The starting design was a 119-residue nanobody that sat against helices and an adjoining loop of a bacterial DNA-binding protein. All structures and binding effects described here were computed, and would need confirming by experiment.

Target sequence: MDEPKMLDCLNKIRQVLKGMITREQVSDWAEIYVSSDDPEIDDDQVWDMLILLSGIDLKDSPHSYLHCADDLNDWIEKYQ

Starting nanobody: QVQLQESGGGLVQAGGSLRLSCAASGYIFIFRYNGWYRQAPGKEREFVAAIKGNGRTYYADSVKGRFTISRDNAKNTVYLQMNSLKPEDTAVYYCAAHDDVTPTHGLYWGQGTQVTVSS

Co-folded model of the target and the binder:
Amino acid sequence: MDEPKMLDCLNKIRQVLKGMITREQVSDWAEIYVSSDDPEIDDDQVWDMLILLSGIDLKDSPHSYLHCADDLNDWIEKYQ
Amino acid sequence: QVQLQESGGGLVQAGGSLRLSCAASGYIFIFRYNGWYRQAPGKEREFVAAIKGNGRTYYADSVKGRFTISRDNAKNTVYLQMNSLKPEDTAVYYCAAHDDVTPTHGLYWGQGTQVTVSS
Repeated sequence: MDEPKMLDCLNKIRQVLKGMITREQVSDWAEIYVSSDDPEIDDDQVWDMLILLSGIDLKDSPHSYLHCADDLNDWIEKYQ
Repeated sequence: QVQLQESGGGLVQAGGSLRLSCAASGYIFIFRYNGWYRQAPGKEREFVAAIKGNGRTYYADSVKGRFTISRDNAKNTVYLQMNSLKPEDTAVYYCAAHDDVTPTHGLYWGQGTQVTVSS
């Protein structure tokens, strides 16, 4: 698997916002890199984004996620 | 059937510390994460902290630097170390586990343990 770029991360968020994939699927994808023994991620901003994405599936109640859609849009704006 | 049981709550003076424990029992399977939530009288239940299977931790802004979540997989137990406690931390604390298999409601909950911080 090639090293993820910022565009890959942003597209995952956009797909969540469109309902095309789940937050749990994005978290699982990001965890491949952030939990790896040798995560060949040279871009610090991509690393920071992967850490954010690893927590995208956390909930604040049984029926709602901790990070709302506005938060996800803010993440996109910060790194786009 | 998974059961979660909290312990370690009680009365403590402001500035003090408590350590909460959450023991899991029953049918054991992999959780997506374990977490702590709290509910003060007249308020909605709120997220406090979470720990994922890889050890990564997450905290609400109101507790960062004061609370530490940890997990002992051999004991199926999750801990919440609460330091520098404030009266605002007074609440019933609930331990939770996110089911990796059936995420529709998302969380198994314990019965709660009361934490009271006096000024």

With each chain numbered sequentially, the binder's Arg32 in CDR1 and Lys52 in CDR2 faced an acidic patch formed by target Glu24, Asp28, Glu31 and Asp57. Asn54, Arg56 and Tyr58, also in CDR2, lay along the target's helices. The target loop from Leu58 to Leu66 was met by the binder's Tyr33 in CDR1, His98 in CDR3, and framework residues Tyr37, Phe47 and Trp109. Each mutant was made from, and compared with, the incumbent, meaning the best design up to that point.

The first mutant, R32Y, was predicted to bind worse than the starting design. Arg32 had formed salt bridges with target Asp28 and Asp57 while resting against Glu24. The mutant could not be placed reliably on the target, but a neutral tyrosine cannot make those salt bridges, which plausibly accounted for the loss.

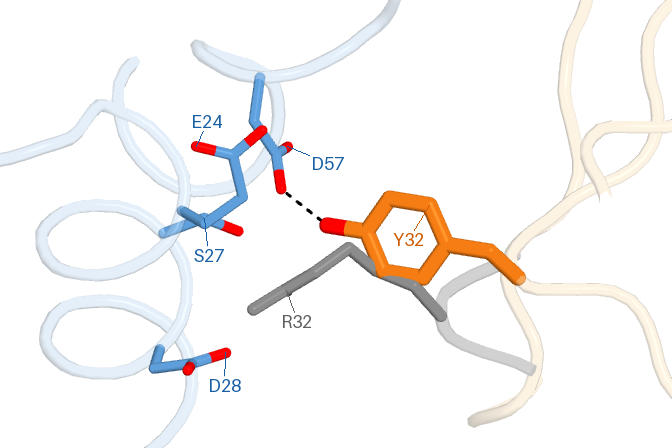
R32Y beside target Glu24, Ser27, Asp28 and Asp57, with the old side chain in gray, the new one in orange and target residues in blue. In every panel, a dashed line is a polar contact in that particular model; the text follows the consensus of the predictions, so the two can differ.

In the calculations, R32S with K52H weakened binding. Lys52 had paired with target Glu31 and Asp57 and donated hydrogen bonds to Ser27 and the backbone of Ser54. Both positive charges facing the acidic patch were largely or wholly removed, and no dependable complex emerged. The cost could not be divided between the two substitutions.

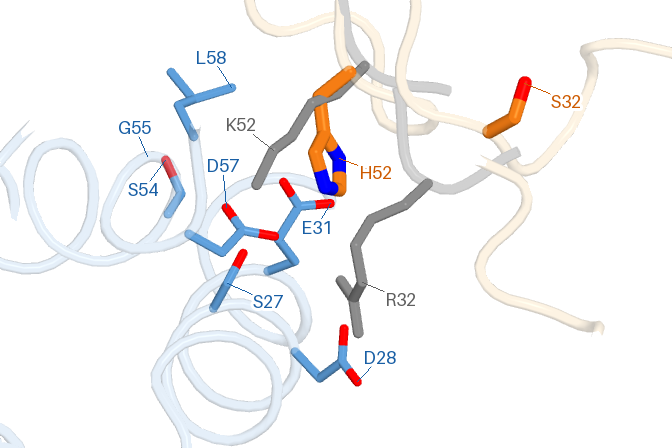
R32S and K52H, laid onto the earlier design's pose, near target Ser27, Asp28, Glu31, Ser54 and Asp57.

Computationally, the binder carrying V101G bound comparably to the incumbent. Neither valine nor glycine at this CDR3 position kept a lasting contact with the target, so there was apparently little to gain or lose. The starting design was retained.

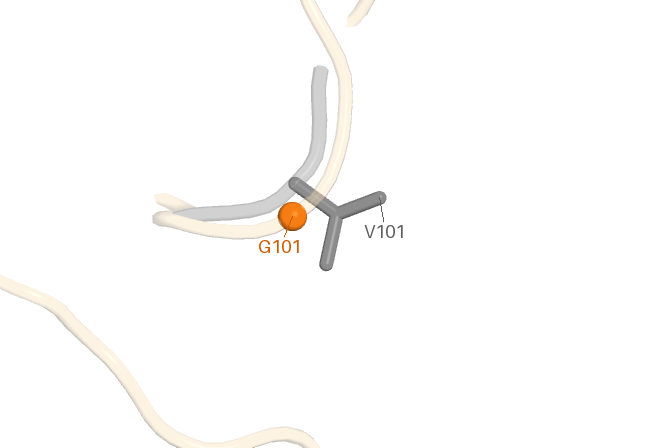
V101G, with no target residue close enough to be drawn.

When Y58G was made, predicted binding went down. The binder's tyrosine had lain against target Ser54, Gly55 and Leu58, hydrogen bonding to both the side chain and backbone of that serine. Glycine offers no comparable surface and makes a backbone more flexible. Either could have mattered, as the mutant's position remained uncertain.

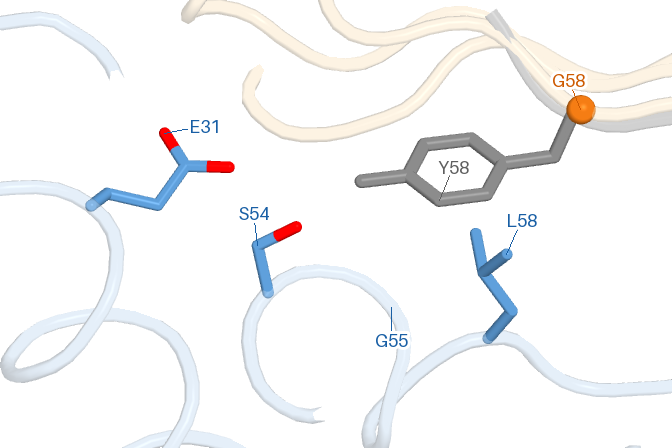
Y58G, laid onto the earlier design's pose, near target Glu31, Ser54, Gly55 and Leu58.

The model indicated that R32K weakened the interface. Lysine preserved the charge that had faced target Asp28 and Asp57, yet gave no convincing bound arrangement. Charge alone therefore seemed insufficient: arginine's broad guanidinium group can span two carboxylates more readily than lysine's single ammonium group.

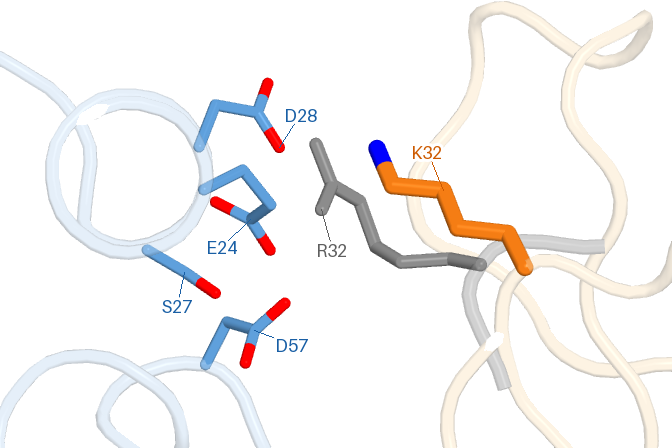
R32K, laid onto the earlier design's pose, near target Glu24, Ser27, Asp28 and Asp57.

The mutant combining R32G and Y58L was expected to bind worse. It removed the side chain bridging target Asp28 and Asp57, and exchanged the flat ring over target Ser54 and Gly55 for a branched aliphatic group. With two changes and no trustworthy structure, the leucine could not be judged separately.

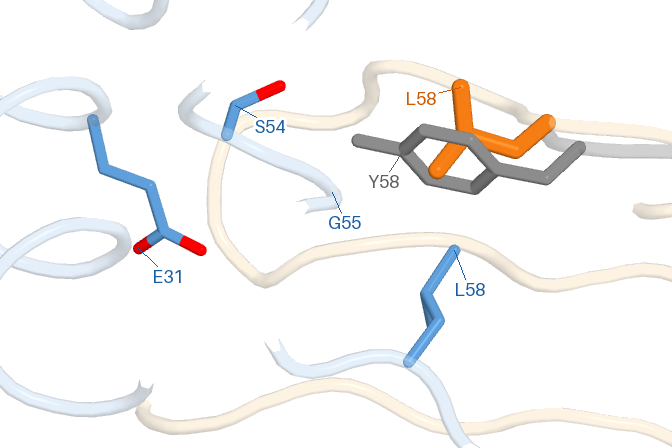
Y58L beside target Glu31, Ser54, Gly55 and Leu58.

N54S was predicted to strengthen binding, and this mutant became the incumbent. Like asparagine, the serine in CDR2 hydrogen bonded to target Glu31 and touched Ser35. The differences lay nearby. Binder Tyr58 traded its hydrogen bond to the backbone of target Ser54 for bonds to the backbones of Ile51 and Gly55. Binder Lys52 lost its salt bridge to Glu31, and Arg56 lost contact with target Val34. The shorter side chain may have let CDR2 settle more comfortably against the helices.

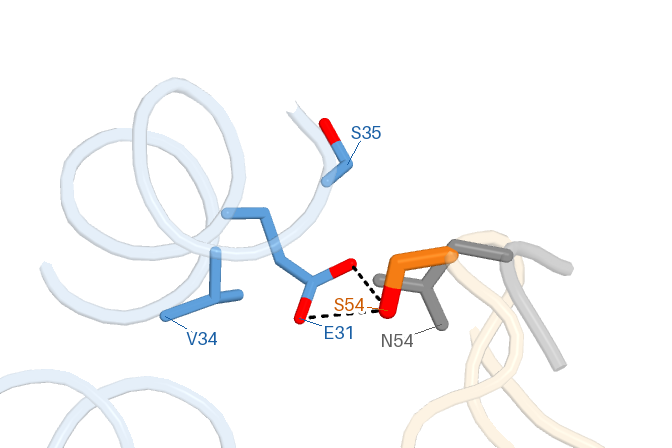
N54S beside target Glu31, Val34 and Ser35.

In computed binding, K52G compared very unfavorably with the new incumbent. Lys52 had still touched target Glu31, paired with Asp57, and hydrogen bonded to Ser27 and the Ser54 backbone. Glycine could supply none of these side-chain interactions, and the complex was poorly defined, suggesting that the lysine was an anchor in itself.

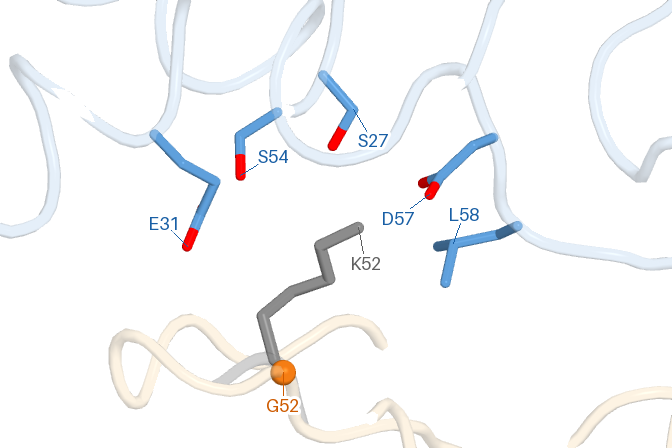
K52G, laid onto the earlier design's pose, near target Ser27, Glu31, Ser54 and Asp57.

With R32K and Y58R made together, predicted binding fell sharply, and no reliable orientation was found. R32K had already been unfavorable alone. The second substitution put a flexible, charged chain where a ring had covered the uncharged target residues Ser54, Gly55 and Leu58. That may have added to the cost, although its share was not isolated.

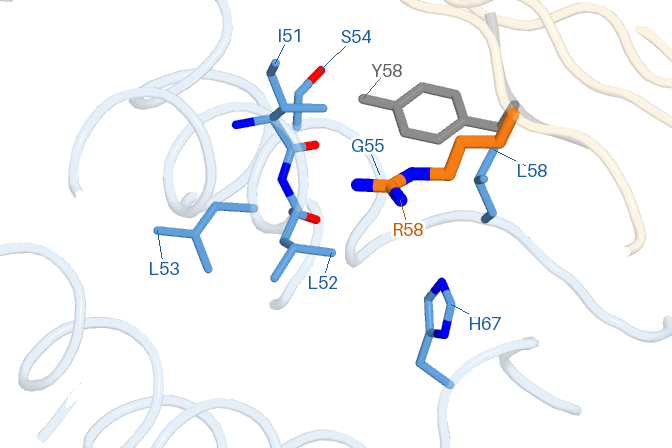
Y58R, laid onto the earlier design's pose, near target Ile51, Ser54, Gly55 and Leu58.

According to the model, R56V with P103R strengthened the interface, and both were carried forward. In CDR2, Arg56 had by then rested only on target Ile51, whereas valine reached both Val34 and Ile51. Binder Ala50 also gained contact with target Leu58. In CDR3, Pro103 had made no persistent contact, and arginine merely grazed target Glu24, Gln25 and Asp28. A compact hydrophobic group between two aliphatic residues offered one explanation and attraction to the acidic patch another, so neither substitution could take sole credit.

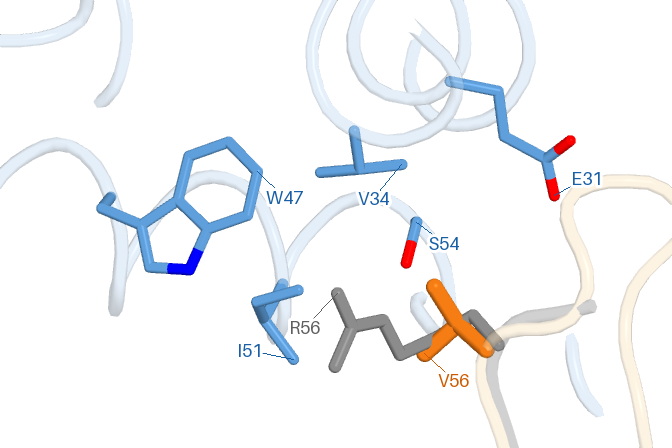
R56V beside target Glu31, Val34, Trp47, Ile51 and Ser54.

The K52R mutant was predicted to bind far worse. Lysine had fitted among target Ser27, Glu31, Ser54 and Asp57, while the arginine version could not be positioned with confidence. Since the charge was unchanged, the larger head group or its different hydrogen-bonding geometry was the likely difficulty.

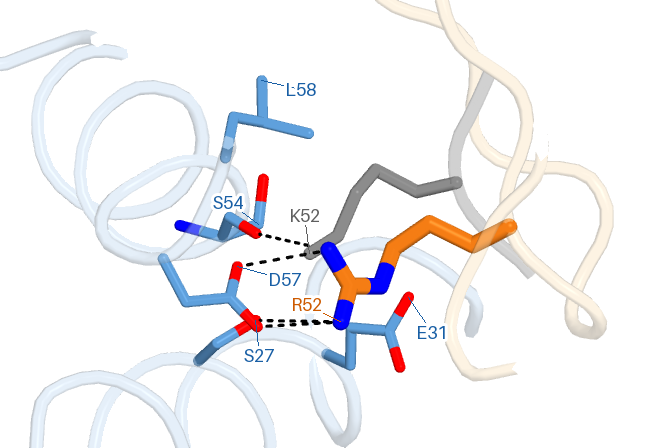
K52R beside target Ser27, Glu31, Ser54, Asp57 and Leu58.

In the calculations, K52D greatly weakened binding and left the bound arrangement unresolved. A short, negative side chain replaced the long, positive one beside target Glu31 and Asp57. This presumably turned attraction into repulsion, besides removing the donor for the lysine's hydrogen bonds.

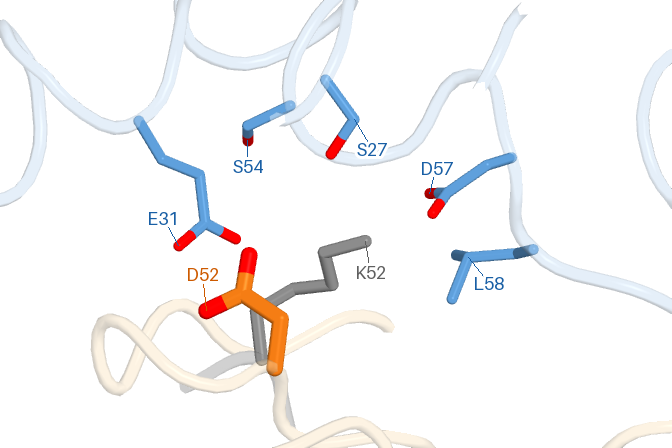
K52D, laid onto the earlier design's pose, near target Ser27, Glu31, Ser54 and Asp57.

Computationally, the binder carrying S54Q bound much less favorably than the incumbent. The binder's Ser54 had nestled against target Val34 and Ser35, with its own backbone hydrogen bonded to Glu31. Glutamine's contacts could not be established. Taken with the advantage of serine over asparagine, the result suggested little room for a longer side chain.

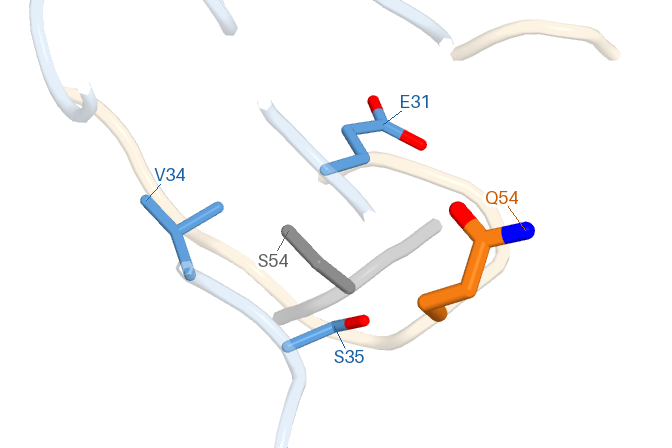
S54Q beside target Glu31, Val34 and Ser35.

When Y58F was made, predicted binding went up, giving a new incumbent. The tyrosine's hydrogen bonds to target Ser54 and the backbones of Ile51 and Gly55 disappeared, but the phenylalanine ring lay against Ser54, Gly55 and Leu58. Binder Lys52 gained packing against target Ser54, while Arg32 lost its Asp57 salt bridge and its bond to the Glu24 backbone. These contacts did not by themselves explain the gain. Possibly the hydroxyl's hydrogen bonds had not repaid the cost of removing it from water.

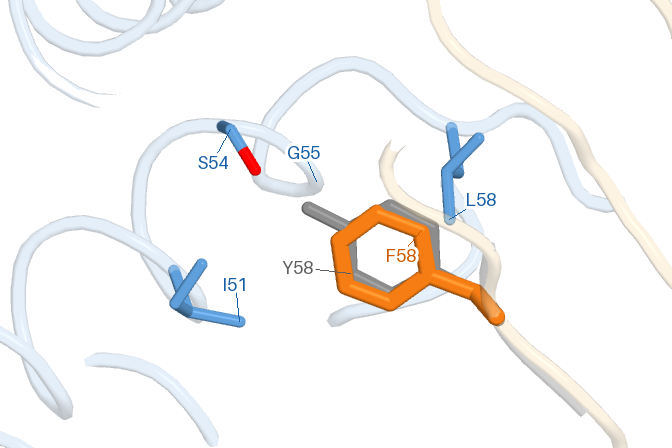
Y58F beside target Ile51, Ser54, Gly55 and Leu58.

On this background, the model indicated that K52R severely weakened the interface. Arginine formed salt bridges with both Glu31 and Asp57 of the target, but lacked lysine's hydrogen bond to Ser27. Binder Arg32 took up Ser27 and regained Asp57, while binder Ser54 lost its backbone bond to Glu31 and its contact with Val34. The bulkier group appeared to disturb the seating of CDR2, which additional salt bridges did not offset.

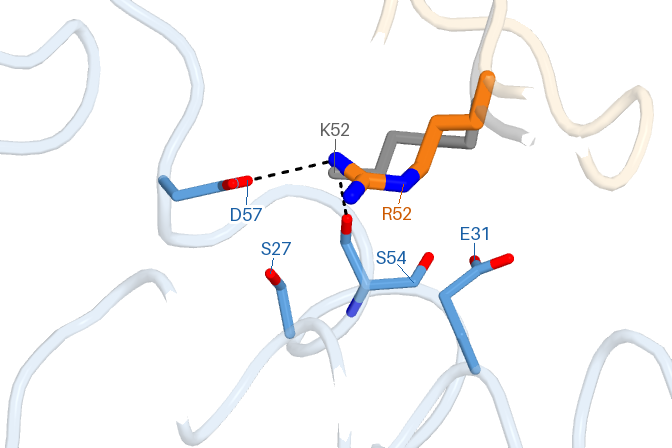
K52R beside target Ser27, Glu31, Ser54 and Asp57.

The mutant pairing K52R with R103T was expected to bind far worse. Neither arginine nor threonine at binder position 103 held a steady contact. Arg52 again lacked the bond to target Ser27, and binder Ser54 again lost its backbone bond to Glu31 and its contact with Val34. The resemblance to K52R alone pointed to that substitution as the main cause.

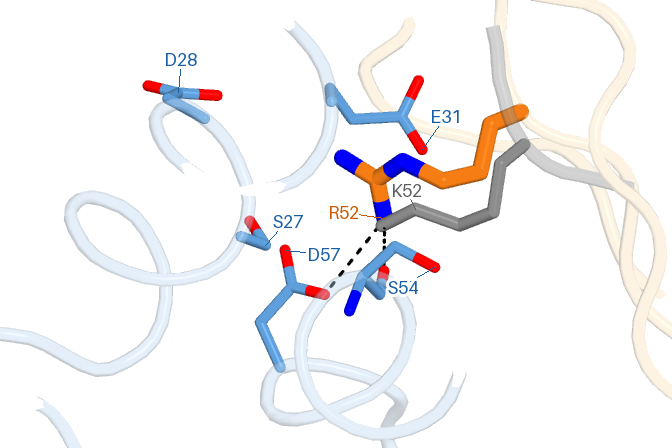
K52R beside target Ser27, Asp28, Glu31, Ser54 and Asp57.

H98A was predicted to strengthen binding and was kept. His98 in CDR3 had leaned on target Lys59, whereas alanine made no lasting contact. Elsewhere, binder Arg32 recovered its salt bridge to Asp57 and its hydrogen bond to the Glu24 backbone. Removing the imidazole may have relieved crowding and allowed the arginine a better approach to the acidic patch.

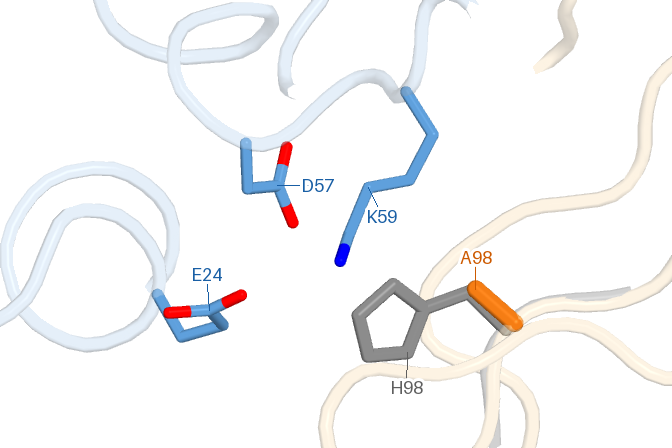
H98A beside target Glu24, Asp57 and Lys59.

In computed binding, R32S with Y33F compared very unfavorably with the incumbent. Serine kept none of the arginine's contacts with target Glu24, Asp28 and Asp57. Phenylalanine still touched target Leu58, but lost Asp57 and the hydrogen bond to the Lys59 backbone. Binder Ala50 and Lys52 also lost packing against target Leu58 and Ser54, respectively. In CDR3, Arg103 paired with target Asp28 and joined Thr104 against Glu24, evidently without compensating. Either CDR1 substitution could have contributed to the loss.

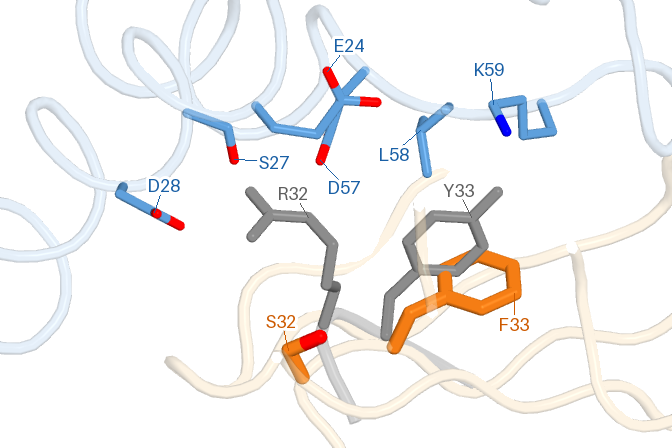
R32S and Y33F beside target Glu24, Asp28, Asp57, Leu58 and Lys59.

The best design overall carried N54S, R56V, Y58F, H98A and P103R. It was predicted to bind far better than the starting nanobody, with a confidently modelled interface.

Final nanobody: QVQLQESGGGLVQAGGSLRLSCAASGYIFIFRYNGWYRQAPGKEREFVAAIKGSGVTFYADSVKGRFTISRDNAKNTVYLQMNSLKPEDTAVYYCAAADDVTRTHGLYWGQGTQVTVSS

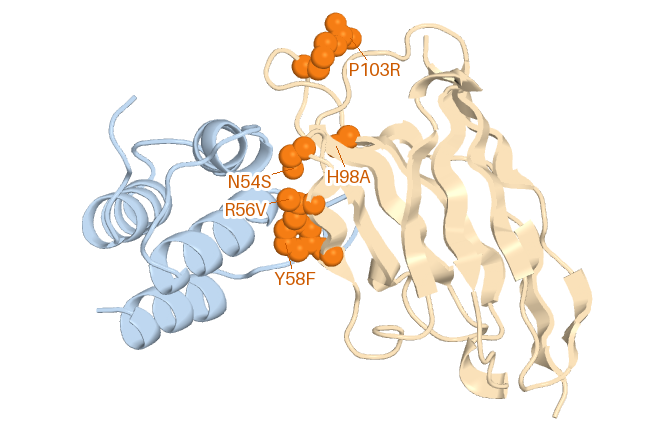
The whole final complex, with the target in pale blue, the binder in pale orange and the side chains that differ from the start as orange spheres.

Against this target, the predictions favored two particular cations at the acidic patch: binder Arg32 spanning Asp28 and Asp57, and binder Lys52 fitting among target Ser27, Glu31, Ser54 and Asp57. Along the helices they favored a small serine at binder position 54 and a nonpolar aromatic ring at 58, covering target Ile51, Ser54, Gly55 and Leu58. Valine at 56 suited target Val34 and Ile51, although it was introduced only alongside Arg103, and alanine was preferred to histidine at 98. The binder's Tyr33, Tyr37, Phe47 and Trp109 lined the target loop, joined in the final model by Ala50, His105 and Leu107, but none of these was tested alone.

The changes to avoid, on these predictions, were removing either anchoring cation, exchanging arginine and lysine at those sites, placing an acid at binder position 52, lengthening the side chain at 54 and stripping the ring from 58. Shape appeared to matter as much as charge, and extra hydrogen bonds or salt bridges did not guarantee stronger predicted binding.